Sequence variants of a minibinder against a halobacterial BolA family protein

The target was a BolA family protein from Halobacteria.

Target sequence: MDSAEVEAQIESEIPDATATVSLPRTPDENHEDSHFAAVIVSPAFENKSLVEQHELVYDALGDAMTTEIHALEMKTYTPDEYDQTASVE

Starting binder sequence: SRKARLMRKLQDAKNQLAELQTIKDKLVKQTAASNTKKLYRLEQVGTMLKEFKESVARLMADPDNIKEIANTIPAIQELIKELSAILDKLAAQN

Backbone model:
């Protein structure tokens, strides 16, 4: 899978989600296309713990998390949380 | 200094994640293959441990990135607390 495919699958499975997926800042030269960083914003994360938010993303990616994605480093936000990070910058 | 304090927090997180990994691996060995629900929960825990172990390693490899380290540590600490609680509950089921 590439970054766009990961974005599309997250956005298709999680309600009203916006996913921005890229390679990590320091890419591993031996793992060219399976180590991703993601920022995911959705109201589906409201009233959920950090682990529960990560579980939603893992569930959305399904078997890809165990077979095609070597690593996924993610930051999950509700829309209100994300707006606050943009304002504080 | 702030950098030294942040590096101590990263080292503590590294040690705590390694301890949780050991507990998770022990529980997997102790769980019957027919208990697929418990094994699935343990696999999810393992995936999160892997993600955050790699995140800590990345932050430790760039110790001058103080803002990113400080911004990420609270999420790492929260995850460790939640995973520890999950593993305690799963251990109680044996």
């Amino acid at each position: 899978m590439d970054s766009a495919e990961v974005e599309a699958q997250i956005e298709s499975e999680i309600p009203d989600a916006t996913a921005t997926v890229s390679l990590p800042r320091t890419p591993d030269e031996n793992h060219e296309d399976s180590h991703f960083a993601a920022v995911i914003v959705s109201p589906a994360f409201e009233n959920k713990s950090l682990v529960e938010q990560h579980e939603l993303v893992y569930d959305a990616l399904g078997d890809a998390m165990t077979t095609e994605i070597h690593a996924l480093e993610m930051k999950t936000y509700t829309p209100d949380e994300y707006d606050q990070t943009a304002s504080v910058e | 200094s702030r950098k030294a304090r942040l590096m101590r927090k990263l080292q503590d997180a590294k040690n705590q994640l390694a301890e949780l990994q050991t507990i998770k691996d022990k529980l997997v060995k102790q769980t019957a293959a027919s208990n697929t629900k418990k094994l699935y929960r343990l696999e999810q825990v393992g995936t999160m441990l892997k993600e955050f172990k790699e995140s800590v390693a990345r932050l430790m490899a760039d110790p001058d990135n103080i803002k990113e380290i400080a911004n990420t540590i609270p999420a790492i600490q929260e995850l460790i607390k939640e995973l520890s609680a999950i593993l305690d509950k799963l251990a109680a089921q044996n």

Nothing was measured at the bench; all structures and effects on binding were computed.

The first variant changed binder Met48 to Ile, Glu51 to Tyr and Glu82 to Gly, and was far inferior to the starting design by the score. Met48 had rested on target Val51, His54, Glu55 and Tyr58. Glu51 had hydrogen-bonded to target His54, Tyr58 and the Met74 backbone, and Glu82 to target Ser49 and the backbone of Leu50 and Val51. The variant could not be placed reliably on the target, and no single mutation could be blamed. The starting design remained the running best.

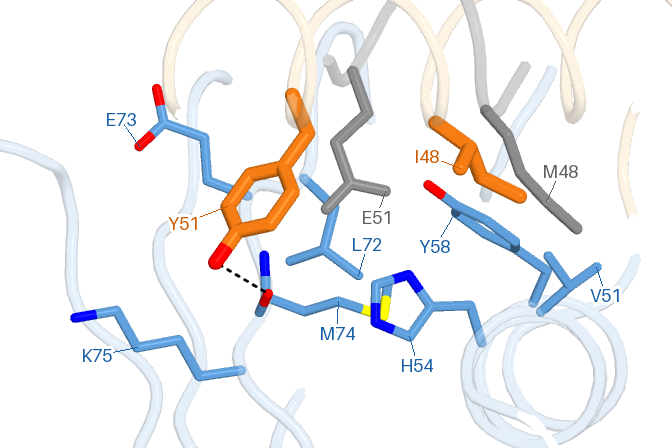
Binder Glu51 to Tyr and Met48 to Ile, with old side chains in gray, new ones in orange, and target residues including Val51, His54, Tyr58 and Met74 in blue. Dashes in these pictures mark polar contacts in a single prediction; the text counts only contacts that most of the models share.

Mutating binder Glu54 to Ala, in the second helix, was predicted to improve binding. The glutamate had only grazed target Ala71, and the alanine made similarly faint contact with target Glu73, while binder Asp62 lost its salt bridge to target Arg25. These contacts did not explain the gain, although removing a negative charge near Glu73 may have eased repulsion. This variant became the running best.

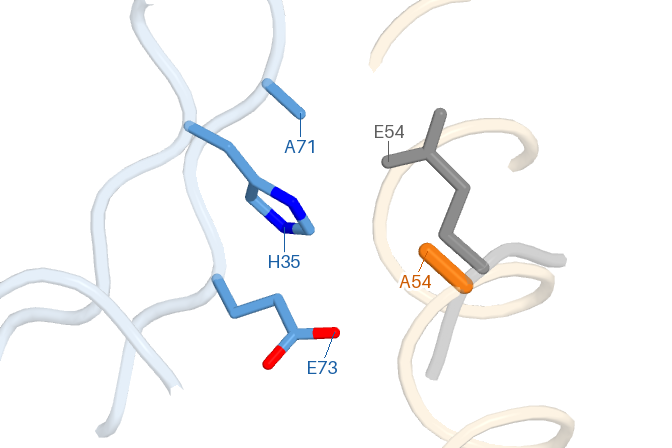
Binder Glu54 to Ala, with target His35, Ala71 and Glu73.

With Met48 changed to Phe, the binder was predicted to bind more weakly. The flexible methionine had fitted against Val51, His54, Glu55 and Tyr58 on a target helix, whereas the variant had no dependable bound structure. A rigid ring was perhaps less able to follow that surface. Met48 was retained.

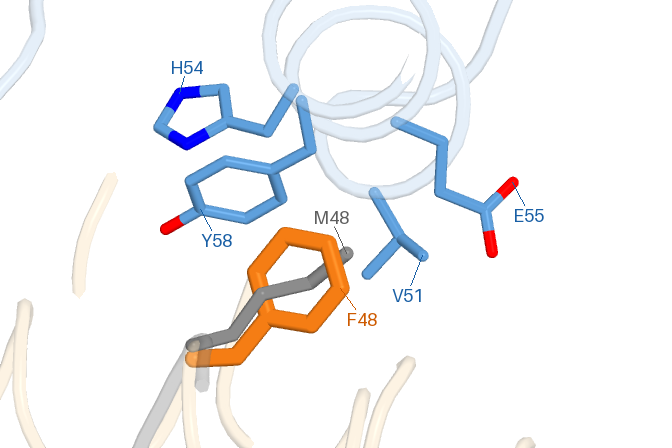
Binder Met48 to Phe, with target Val51, His54, Glu55 and Tyr58.

Binder Tyr40 to Lys left predicted binding about the same. The tyrosine, on the second helix, had hydrogen-bonded to target Asp59, and the lysine found no lasting partner, so that bond appeared to contribute little. The running best was unchanged.

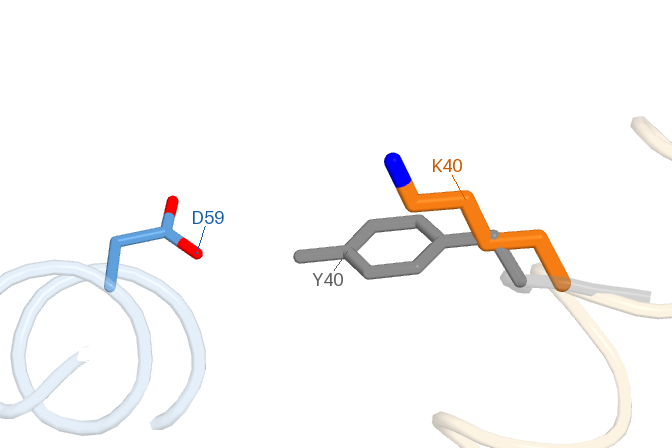
Binder Tyr40 to Lys, with target Asp59.

The variant changing binder Glu51 to Ala was level with the running best by the score. Alanine gave up the hydrogen bonds to target His54, Tyr58 and Met74 and only brushed Tyr58, Leu72 and Glu73. Elsewhere, binder Ser55 and Ala61 gained packing against target Glu73 and Pro27, respectively, and binder Thr72 bonded to target Lys75, while binder Met48 left target His54. These gains may have offset the losses. The mutation was not carried forward.

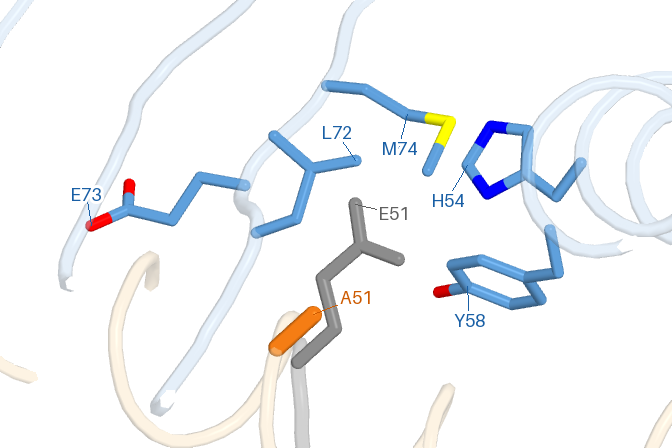
Binder Glu51 to Ala, with target His54, Tyr58, Leu72, Glu73 and Met74.

At the same binder position, Glu51 to Arg was predicted to impair binding severely. The glutamate had lain between the target helix bearing His54 and Tyr58 and the strand bearing Leu72 to Met74. No convincing complex was obtained with arginine, which suggested that this space could not accept a longer, positively charged side chain. The variant was set aside.

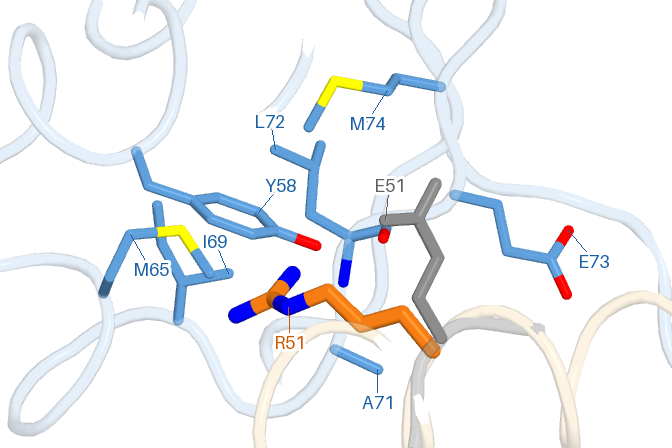
Binder Glu51 to Arg, overlaid on the earlier design's pose, with target residues including Tyr58, Leu72, Glu73 and Met74.

Binder Thr47 to Phe, also on the second helix, gave a variant predicted to bind more tightly. Threonine had contacted only target Tyr58. Phenylalanine packed against target Tyr58, Met65 and Thr66, and its backbone hydrogen-bonded to Tyr58. Binder Ser55 also gained a hydrogen bond to target Glu73, while binder Met48 lost contact with target Glu55. The ring probably buried nonpolar surface beyond the reach of threonine. Phe47 joined Ala54 in the running best.

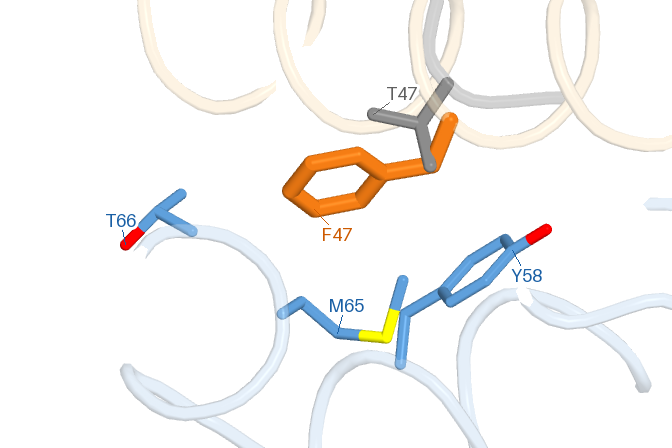
Binder Thr47 to Phe, with target Tyr58, Met65 and Thr66.

A variant combining binder Ser55 to Thr, Glu68 to Lys and Leu83 to Ile was predicted to bind much more weakly. Ser55 had hydrogen-bonded to target Glu73; on the third helix, Glu68 had lightly touched target Lys75 and Leu83 had leaned on target Val51. The new binding geometry was uncertain. Repulsion between the lysines and a poor fit of the beta-branched side chains were both plausible, but could not be separated. None of these mutations was kept.

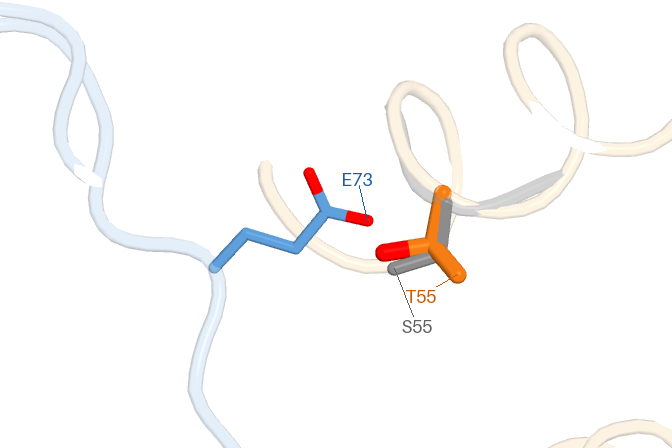
Binder Ser55 to Thr, superimposed on the earlier design's pose, with target Glu73.

Together, binder Tyr40 to Thr, Glu43 to Arg and Phe47 to His were inferior by the score. Thr40 lost the hydrogen bond to target Asp59, and Arg43 lost a marginal contact with target Thr66. His47 preserved the interactions with target Tyr58 but not those with Met65 and Thr66. New packing of binder Met48 on target Glu55 and binder Glu51 on target Met74 evidently did not compensate. The smaller, more polar ring may have contributed, though its effect was not isolated. The running best stood.

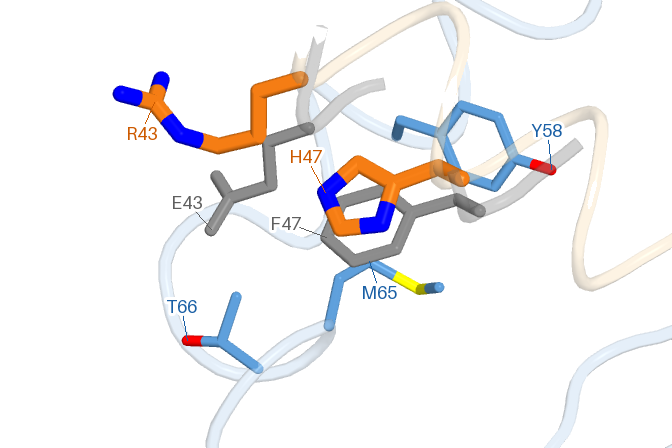
Binder Phe47 to His and Glu43 to Arg, with target Tyr58, Met65 and Thr66.

Changing binder Lys50 to Arg, Ala54 to Gly and Ile86 to Leu was predicted to impair binding greatly. Lys50 had bonded to the backbone of target His70, Ala54 had skimmed target His35 and Glu73, and Ile86 had sat against target Val51. Glycine can destabilize a helix, and the other mutations altered the shapes of contacting side chains, but without a trustworthy bound structure the cause remained open. The variant was dropped.

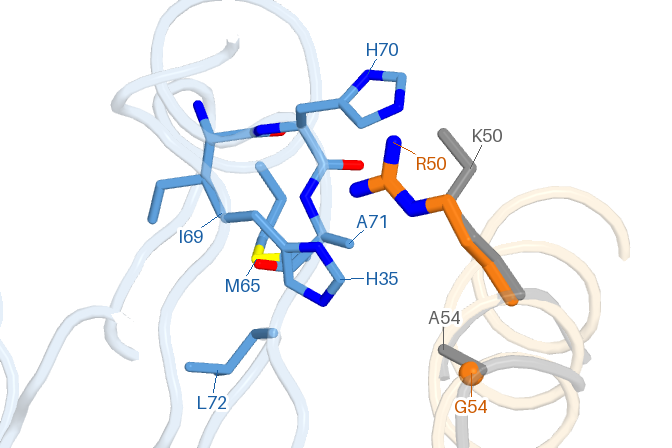
Binder Lys50 to Arg and Ala54 to Gly, overlaid on the earlier design's pose, with target residues including His35, His70 and Ala71.

Binder Phe47 to Gln was predicted to impair binding. Like histidine, glutamine kept the packing and backbone hydrogen bond with target Tyr58 but did not engage Met65 or Thr66. Because this mutation was made alone, it gave more direct support to the value of a broad nonpolar side chain here. Phe47 stayed.

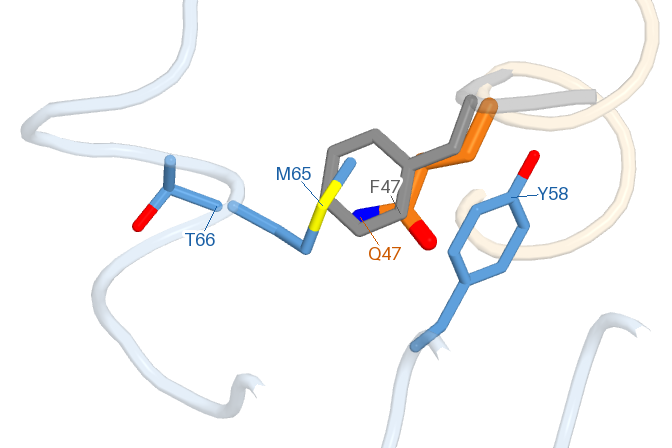
Binder Phe47 to Gln, with target Tyr58, Met65 and Thr66.

By the score, binder Glu43 to Leu was far inferior to the running best. This second-helix glutamate had made only glancing contact with target Thr66, yet the variant had no well-defined position on the target. The contacts did not account for so large an effect. Glu43 was retained.

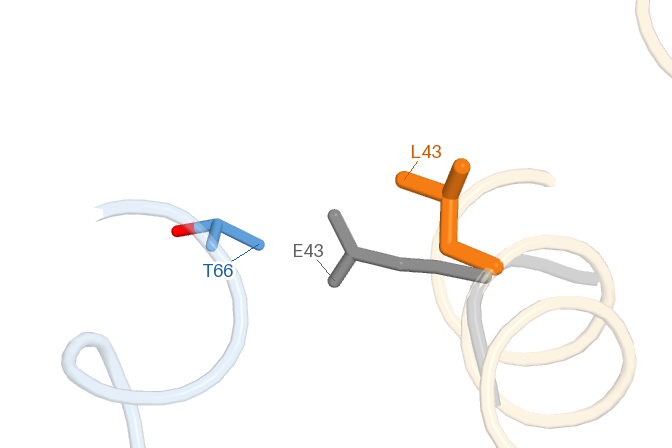
Binder Glu43 to Leu, superimposed on the earlier design's pose, with target Thr66.

When Glu51 was mutated to Gly, the binder was predicted to bind more tightly. The hydrogen bonds to target His54, Tyr58 and the Met74 backbone disappeared, leaving slight contact with Leu72 and Glu73. Meanwhile, binder Met48 gained packing against target Glu55, and binder Ser55 against target Glu73. Burying a carboxylate strips away its water, and the glutamate's bonds may only have repaid that cost, consistent with the neutral result for alanine. Glycine, smaller still, perhaps let the helix settle more closely. Gly51 entered the running best.

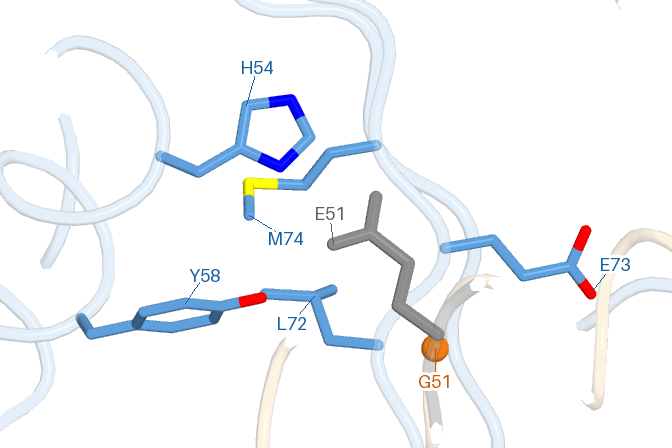
Binder Glu51 to Gly, with target His54, Tyr58, Leu72, Glu73 and Met74.

The next variant, binder Lys50 to Asn, was inferior by the score. Both residues hydrogen-bonded to the backbone of His70 in a target loop, but only lysine also packed against that histidine and bonded to its side chain. Asparagine was probably too short to do the same, and it was not adopted.

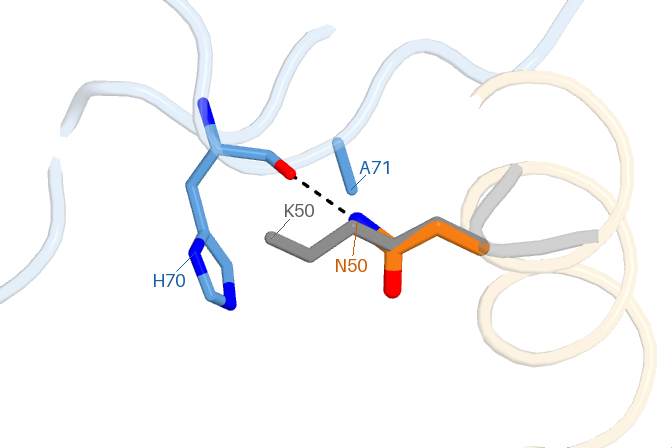
Binder Lys50 to Asn, with target His70 and Ala71.

Mutation of binder Phe47 to Met yielded a design predicted to bind more weakly. Methionine still lay against target Tyr58 and Met65, and it added a backbone hydrogen bond to Tyr58, but contact with target Thr66 was lost. Hydrophobicity alone thus seemed insufficient to replace the broad, flat ring. The running best kept Phe47.

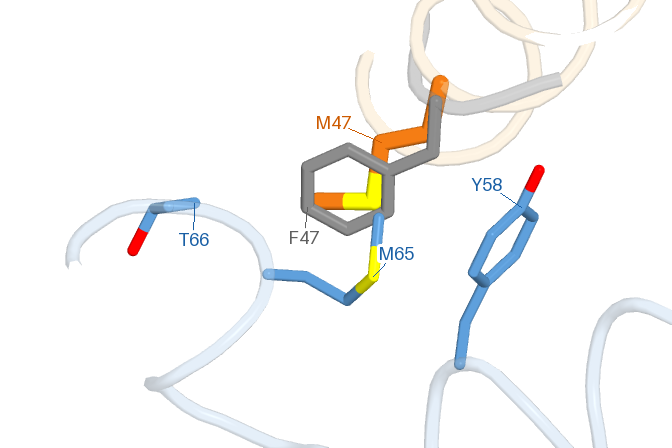
Binder Phe47 to Met, with target Tyr58, Met65 and Thr66.

The combination of binder Tyr40 to Lys, Gln44 to Phe and Glu78 to Gln was superior by the score. Lys40 exchanged the hydrogen bond to target Asp59 for a salt bridge with target Asp63. Gln44 had touched target Glu55 and bonded to Asp59, whereas Phe44 spread across target Val51, Glu55 and Tyr58. Gln78 rested on target Leu50, as the glutamate had. Nearby, binder Phe47 traded target Met65 for Ile69 and Leu72, and binder Met48 traded target Val51 and Glu55 for Met74. Since Lys40 alone had been neutral in an earlier background, the added aromatic packing was a plausible contributor, but neither Phe44 nor Gln78 was examined separately. All three mutations passed into the running best.

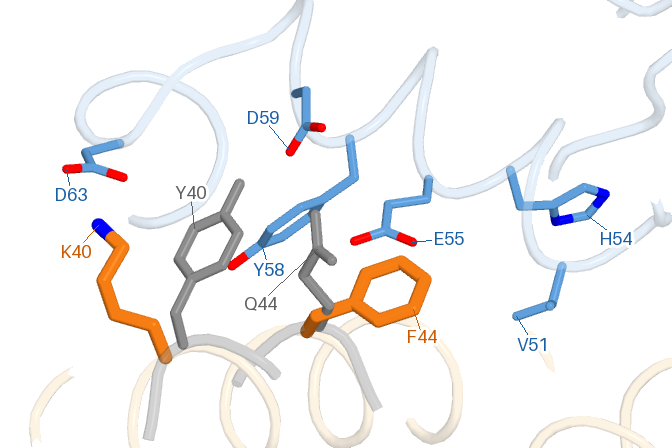
Binder Gln44 to Phe and Tyr40 to Lys, with target residues including Val51, Glu55, Tyr58, Asp59 and Asp63.

Binder Gly51 to Tyr was predicted to impair binding sharply. Despite its size, the tyrosine made only faint contact with target Leu72. Binder Phe47 lost target Thr66 and Ile69 while regaining Met65, and binder Met48 lost target Met74. New contacts of binder Glu43 with target Tyr58 and binder Phe44 with target His54 did not make up the difference. As with arginine, bulk at this position appeared to disturb the surrounding fit. Gly51 was retained.

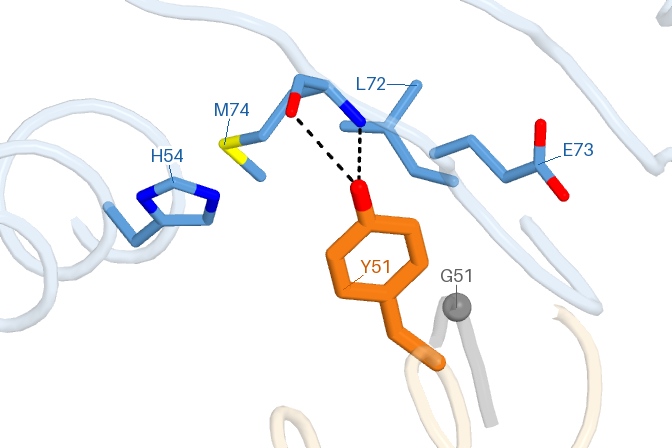
Binder Gly51 to Tyr, with target His54, Leu72, Glu73 and Met74.

The best design overall carried Tyr40 to Lys, Gln44 to Phe, Thr47 to Phe, Glu51 to Gly, Glu54 to Ala and Glu78 to Gln. It was far superior to the starting design by the score, and its interface was predicted with confidence.

Final binder sequence: SRKARLMRKLQDAKNQLAELQTIKDKLVKQTAASNTKKLKRLEFVGFMLKGFKASVARLMADPDNIKEIANTIPAIQQLIKELSAILDKLAAQN

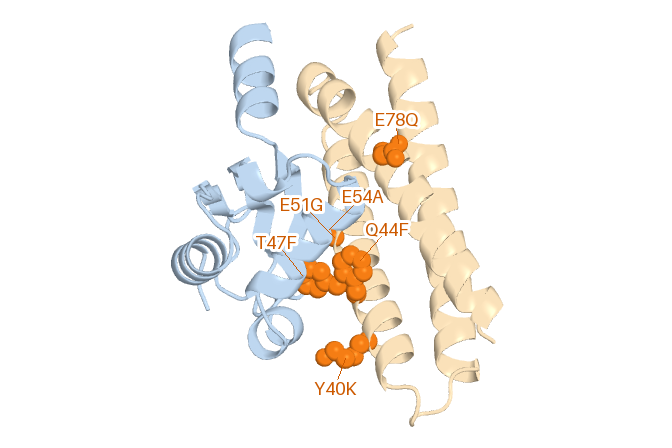
The whole final complex, with the target in pale blue, the binder in pale orange and side chains that differ from the start as orange spheres.

Overall, the predictions favored a binder whose second helix laid a nonpolar face across the target helix bearing Val51, His54 and Tyr58 and the strand bearing Leu72 and Met74. On the binder, this meant phenylalanine at 47, flexible methionine at 48, glycine at 51, alanine at 54, and a long lysine at 50 to reach target His70. Phe44 was favored as part of a combination. Binder Phe52, Leu79 and Ile86 extended the packing over target Leu50, Val51 and His54. Around this core, binder Lys40, Arg41, Arg58 and Glu68 paired with target Asp63, Glu55, Glu73 and Lys75, respectively, and binder Glu82 bonded to target Ser49 and the Val51 backbone, although the individual value of these polar contacts was not established. The predictions argued against giving the binder a bulky residue at 51, a smaller or more polar one at 47, phenylalanine at 48, asparagine at 50, or leucine in place of Glu43.